A protein surface that mixes small hydrophobic side chains with polar and charged ones asks two things of a binder: it must cover the nonpolar patches closely, and it must offer a partner to any polar group it takes away from water. Our site, on a phosphatidylethanolamine-binding protein from Asteraceae, is a mixture of that kind, spread over strands, loops and helices.

The target sequence is: MNAIAYLDALRNALKDVMEPFIPTIPMAVYFGADALINSCELKTFVVQNAPRVVIGGQPNELYTLVMIDPDVPNPNAPHLSQLVSWIVTNIPGGASCAQGTEIVPYVGPNPQIGVHRYILFLYQQQARLDDIDAIESRFHFNVEGFANMHNMGKPVGLSYFNVRRQANGRNANA

We start from a 72-residue minibinder that meets it with two helices: MKELLEQILKNITGLEDYAKRIEKEPMEMVENGKTSKAQDRKNDVALAMIITMKFTLFGMRMVTSELLELEN

Co-folded model of the target and the binder:
């Protein structure tokens, strides 16, 4: 893949969410045995439980992982956007998210209409985050607003995938 | 210059293949689910090192490929 195609893929994944950026910290996402390949469409049963997420960076650095769905309830009319699916803070560099603090529990993707994007953002923290208020609603989440509130700036890492509405899964979001 | 850049791309491919091969053991140990927390942590450290190497190789490939295009 050349640089132009890479940037176009990022632009499409981040449409209506934020300006494209160049990731500087690697992140790998594993649903079961399979490493996530960006842009892949996954079935709801594959993504039902939280993935293993391993990140680069240095052990003395701390990172925040945020997973969102910008396409709720319907990608053609996403007026509940963004849905925050998962937040884990205080992840050491060179480790997995299991070493962090889960402040928003994982909710498995289960779109009711169409194909939704699911985007995992990695942010570098400036200091340990221990006093984060509980969120009252997962809807109308603003990932850039959350990052700015905690002085994290632009994301440093990115992974993303798609999930399509499936007949078996339509009751899970209720 | 072109020949040197082509050799660099060949070396990058070899290292990418190596990284892919060594990734399998930590992945399989994590998947089996009967490892201690200490072993899980060691596997995660190994995976983090491997993905960092793969990320670095990807960046080197993109730069080398752009330079090779300029030589054509």
């Amino acid at each position: 893949m050349n640089a132009i195609a890479y940037l176009d893929a990022l632009r499409n994944a981040l449409k209506d969410v934020m300006e494209p950026f160049i990731p500087t910290i690697p992140m790998a996402v594993y649903f079961g045995a399979d490493a996530l390949i960006n842009s892949c469409e996954l079935k709801t049963f594959v993504v039902q439980n939280a993935p293993r997420v391993v990140i680069g960076g240095q052990p003395n650095e701390l990172y925040t992982l945020v997973m969102i769905d910008p396409d709720v309830p319907n990608p053609n009319a996403p007026h509940l956007s963004q849905l925050v699916s998962w937040i884990v803070t205080n992840i050491p560099g060179g480790a997995s998210c299991a070493q962090g603090t889960e402040i928003v529990p994982y909710v498995g993707p289960n779109p009711q209409i169409g194909v939704h994007r699911y985007i995992l953002f990695l942010y570098q923290q400036q200091a340990r985050l221990d006093d984060i208020d509980a969120i009252e609603s997962r809807f109308h989440f603003n990932v850039e607003g959350f990052a700015n509130m905690h002085n994290m700036g632009k994301p440093v890492g990115l992974s993303y995938f798609n999930v399509r509405r499936q007949a078996n899964g339509r009751n899970a979001n209720a | 210059m072109k020949e040197l850049l082509e050799q660099i791309l060949k070396n990058i491919t070899g290292l990418e293949d190596y990284a892919k091969r060594i990734e399998k053991e930590p992945m399989e140990m994590v998947e089996n689910g009967k490892t201690s927390k200490a072993q899980d942590r060691k596997n995660d450290v190994a995976l983090a090192m491997i993905i960092t190497m793969k990320f670095t190789l990807f960046g080197m490939r993109m730069v080398t490929s752009e330079l090779l295009e300029l030589e054509n």

The structures and the binding changes alike come from a computational model assessing predicted interfaces, and none is measured. Each candidate is built on the best design so far, the parent sequence, and compared with it.

With F55S, the binder is predicted to hold the target less tightly. F55, on the binder's second helix, lies against target loop residues P23, T24 and P26, whereas serine reaches only P26. Proline rings make good partners for an aromatic face, and a small hydroxyl side chain probably leaves too much of this loop uncovered. F55 stays.

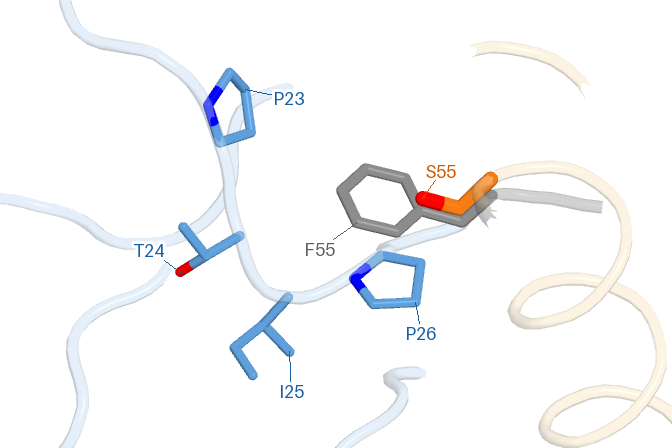
Binder substitution F55S, with the old side chain in gray, the new one in orange and target residues P23, T24, I25 and P26 in blue. The close-ups each come from a single predicted structure, whose polar contacts are dashed; the description keeps to bonds found in a majority of the models.

M27A, M29A and E66T together likely favor complex formation, according to the model. On the first helix, binder M27 touches target Y30 and A33, and alanine keeps only Y30. Binder position 29 has no steady contact either way, position 66 only grazes target A3 before and after, and binder R41 loses its hydrogen bond to target Q99. These contacts do not explain the gain, and no single substitution can take the credit. All three enter the parent sequence.

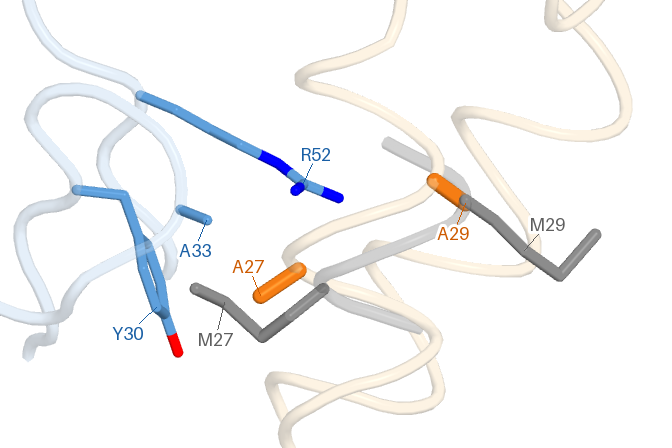
Binder substitutions M27A and M29A, shown with target Y30, A33 and R52.

If R41S is engineered into this binder, the target is expected to find it a looser partner. Even without its hydrogen bond, R41 on the binder's second helix rests against target Q99, while serine makes no lasting contact. The reach of arginine seems to be useful in itself, and we keep it.

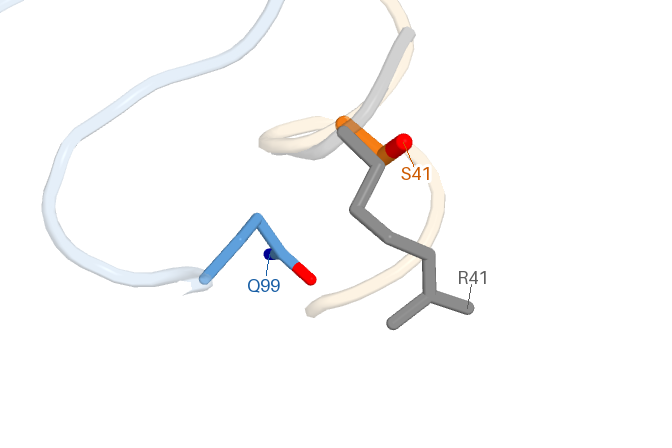
Binder substitution R41S, shown with target Q99.

With V45A, the binder appears to bind more tightly in the prediction. Valine and alanine both just brush target G94 from the second helix, and a hydrogen bond appears far away, between binder E69 and target N2. Alanine suits a helix better than β-branched valine does, which may help the helix settle, though the local contacts show no cause. V45A is carried forward.

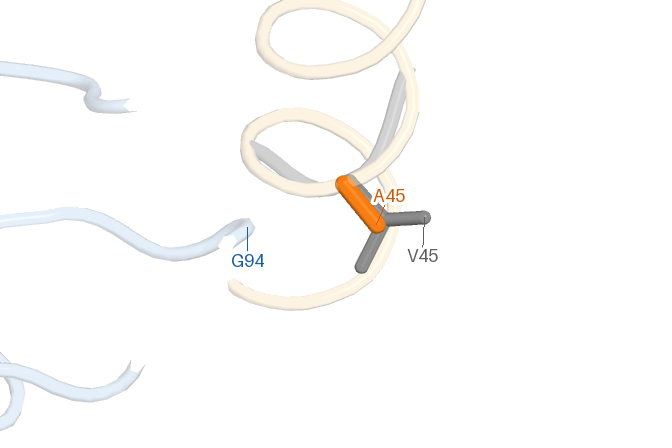
Binder substitution V45A, shown with target G94.

The combination of A27F, R41S and N43Q is predicted to disfavor complex formation. Phenylalanine adds target A33 to its Y30 contact, but the backbone hydrogen bond that binder A27 now makes to target R52 disappears. Serine scarcely reaches target Q99, and binder position 43 remains at the fringe of R52. Binder V30 also loses its contact with target R52, M62 its contact with target Y6, and E69 its hydrogen bond to target N2. R41S was unfavorable alone and may contribute, but the other effects cannot be separated. The parent sequence stands.

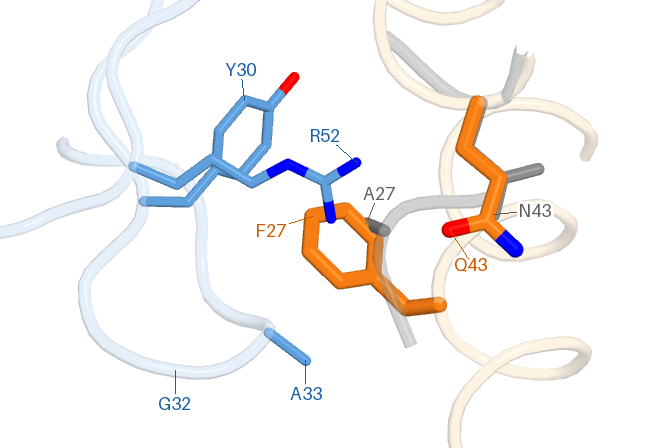
Binder substitutions A27F and N43Q, shown with target Y30, G32, A33 and R52.

Put F55N into the binder, and the model makes it a looser partner. Like serine, asparagine keeps target P26 and gives up P23 and T24. Two smaller polar residues now behave alike, suggesting that this loop prefers a broad nonpolar surface. Phenylalanine is retained.

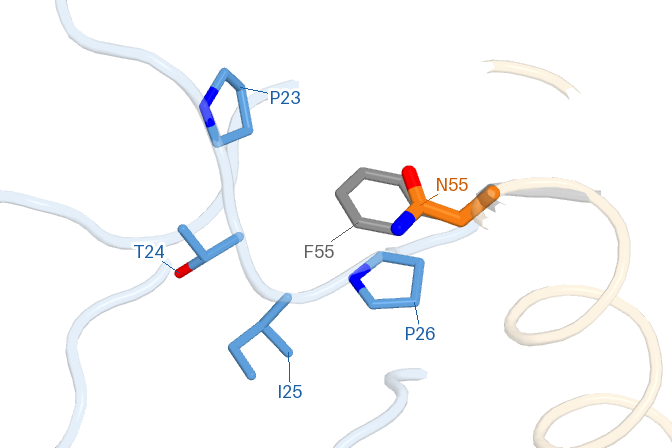
Binder substitution F55N beside target P23, T24, I25 and P26.

With I51F, modelled binding is weaker. Binder I51, midway along the second helix, fits among target P26, M27, A28, V54 and I55. Phenylalanine loses V54 and I55, and new contacts from binder D44 to target V54 and binder T52 to target P26 do not compensate. Both side chains are hydrophobic, so shape is the probable issue: a flat ring may not span these strands as a compact branched group does. I51 stays.

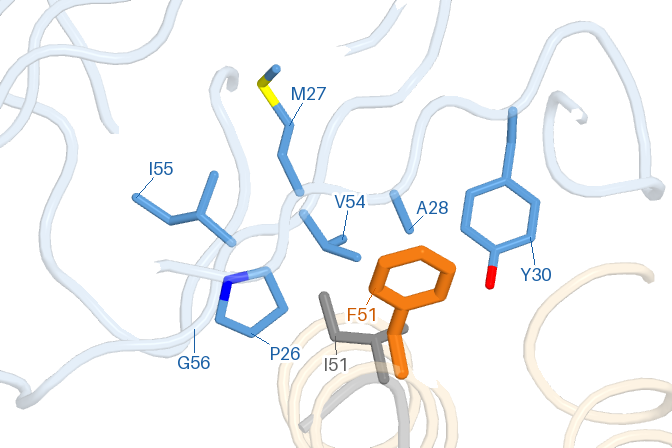
Binder substitution I51F among target P26, M27, A28, Y30, V54, I55 and G56.

E23D is computed to disfavor complex formation strongly. E23, on the binder's first helix, both hydrogen-bonds to target Y30 and lies against it. Aspartate, one methylene shorter, keeps the bond but loses the packing, and the hydrogen bonds from binder A27 to target R52 and binder E69 to target N2 vanish too. Reaching the tyrosine with a shorter arm may pull the binder out of position. We keep glutamate.

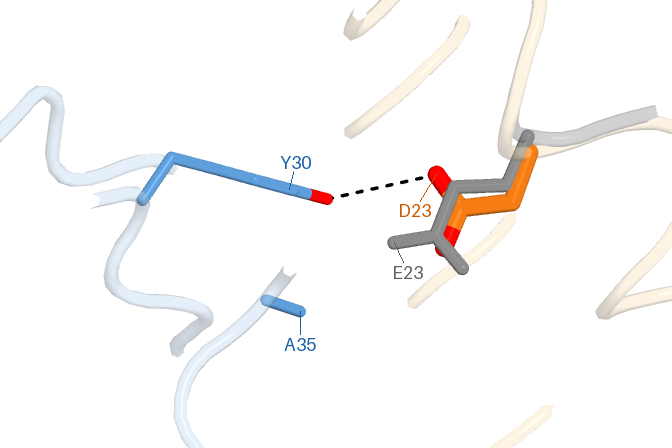
Binder substitution E23D, shown with target Y30 and A35.

If E31V, D44L and I51M go in together, the target is predicted to find the binder a far looser partner. In the parent sequence, E31 touches target G32, I51 fills its hydrophobic patch, and D44 forms a salt bridge to target R52 and a hydrogen bond to target S96. The candidate cannot be placed reliably on the target, so there are no new contacts to read. Leucine can make neither polar interaction, which makes D44L a suspect, but nothing isolates it. None of the three is kept.

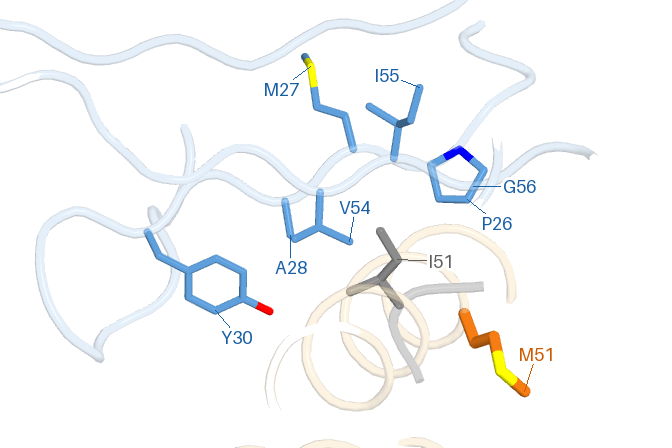
Binder substitution I51M, with the candidate laid onto the earlier design's pose, among target P26, M27, A28, Y30, V54, I55 and G56.

With E69D, the binder is expected to bind about as tightly as before. Near the end of the second helix, aspartate preserves the hydrogen bond to target N2 while losing glutamate's packing against it. The shortening that was so costly at binder position 23 is tolerated here, perhaps because the target's N-terminus adjusts more easily. The parent sequence keeps E69.

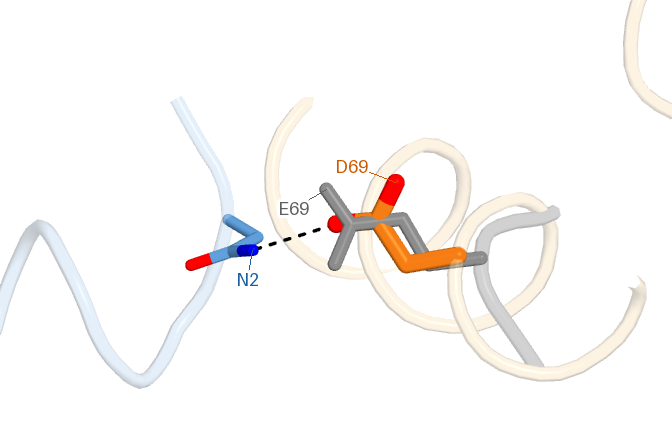
Binder substitution E69D beside target N2.

M62I likely favors formation of the modelled complex. From the second helix, methionine touches target N2, A3 and Y6; isoleucine holds these and adds M1. Binder F58 also picks up target M1, and binder F55 gains target I25. A less flexible hydrophobic side chain may seat this stretch of helix more snugly, and M62I joins the parent sequence.

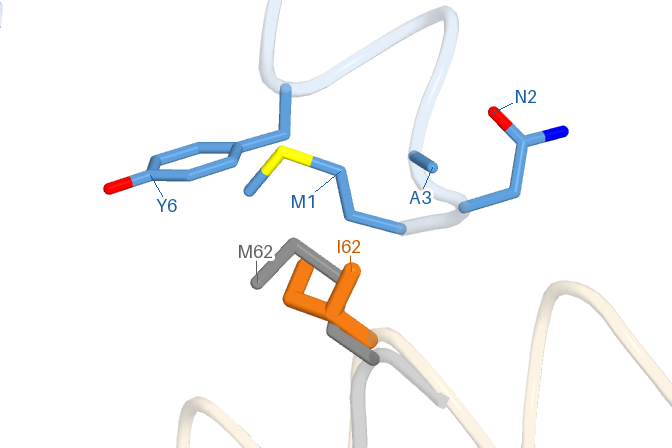
Binder substitution M62I against target M1, N2, A3 and Y6.

Build in A48H, and the binder becomes a looser partner in the prediction. Either residue contacts target G94 from the second helix, but with histidine, packing is lost between binder D44 and target S96, binder I51 and target M27, and binder F58 and target M1. Glycine lets a helix approach closely, and the imidazole probably props the surfaces apart. Alanine stays.

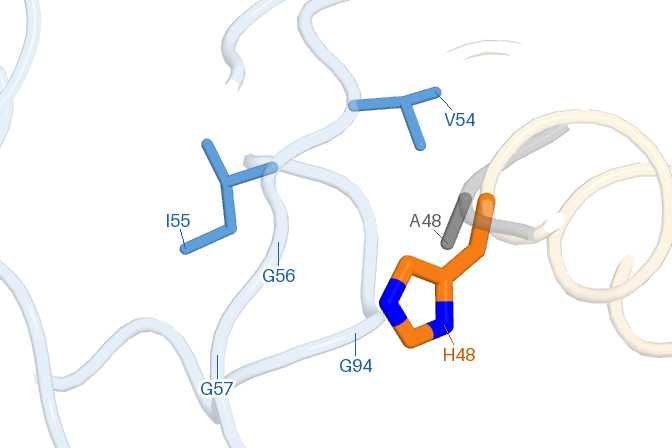
Binder substitution A48H, shown with target V54, I55, G56, G57 and G94.

With E31A, the binder is predicted to grip the target more tightly. In the current parent sequence this first-helix glutamate touches target G32 and A33, and alanine does the same. Elsewhere, binder T52 gains target P26 while binder F58 loses target M1. These small loop residues offer no countercharge, so a methyl group may cover them without the cost of desolvating a carboxylate. E31A is carried forward.

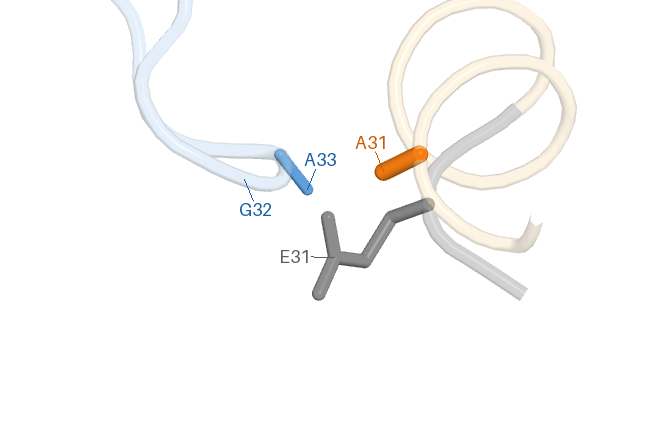
Binder substitution E31A beside target G32 and A33.

S65T is expected to leave complex formation essentially unaffected. Serine, on the second helix, only skims target M1 and N2, and threonine's extra methyl makes fuller contact with both. Added contact at this edge seems to be worth little, and S65 remains.

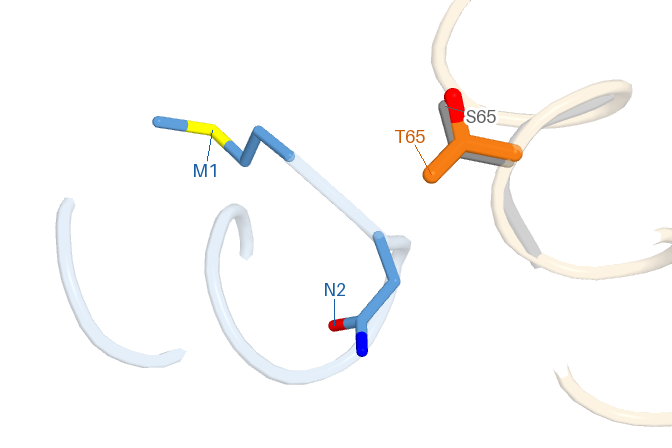
Binder substitution S65T beside target M1 and N2.

If E69Q is introduced, the target should find the binder much the same partner, by the model's estimate. Glutamine hydrogen-bonds to target N2 and rests against it, as glutamate does. The charge therefore looks dispensable, which is reasonable opposite a neutral amide. The parent sequence is unchanged.

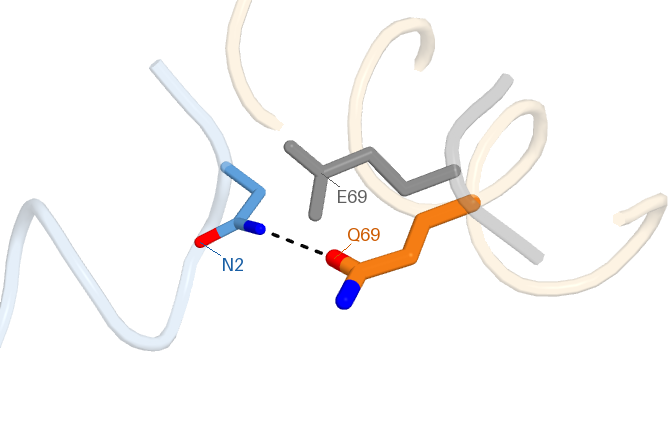
Binder substitution E69Q beside target N2.

With F58Q, computed binding is about as tight as before. Binder F58 leans on target Y6 from the second helix, while glutamine hardly meets it. Binder I62 loses target M1, and binder S65 gains target N2. Either the aromatic contact contributes little or the rearrangement offsets its loss, and the substitution is not taken up.

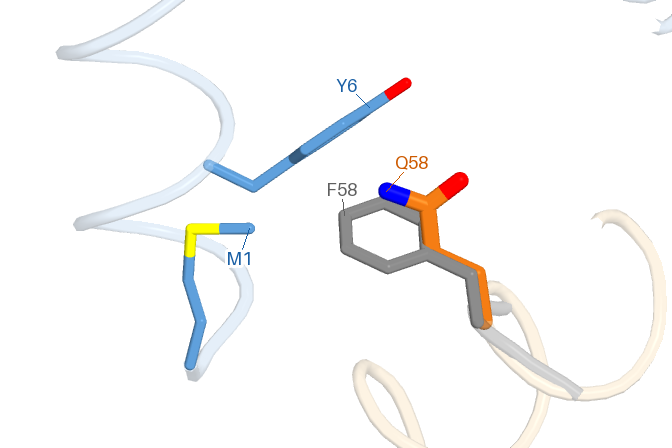
Binder substitution F58Q, shown with target M1 and Y6.

The best design of the series carries M27A, M29A, E31A, V45A, M62I and E66T. Its interface is modelled with confidence, and it is predicted to bind far better than the starting design.

Its sequence is: MKELLEQILKNITGLEDYAKRIEKEPAEAVANGKTSKAQDRKNDAALAMIITMKFTLFGMRIVTSTLLELEN

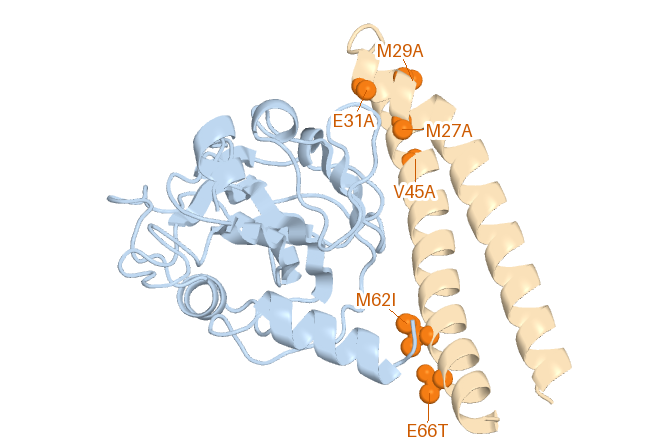
The whole final complex, with the target in pale blue, the binder in pale orange and the side chains that differ from the start as orange spheres.

For this target, the predictions favor a second helix with closely fitted nonpolar side chains: isoleucine at binder position 51 across the target strands bearing A28 and V54, phenylalanine at 55 over the target loop from P23 to P26, and isoleucine at 62 against the target's N-terminal residues. Around them they favor polar side chains with enough reach, glutamate at 23 for target Y30 and arginine at 41 for target Q99. Binder D44, paired with target R52 and S96, also looks worth preserving, although it is never changed alone.

Small side chains are preferred opposite the target's glycine-containing loops, with alanine at binder position 31 facing G32 and A33, and at 45 and 48 near G94. There is more latitude at binder positions 58, 65 and 69, where the substitutions tried make little predicted difference. Binder T66 hydrogen-bonds to the backbone of target A3 in the final model, but its separate value is unknown. What the predictions advise against in the binder is a small polar residue at 55, a bulky ring at 48 or 51, and a shortened side chain at 23 or 41.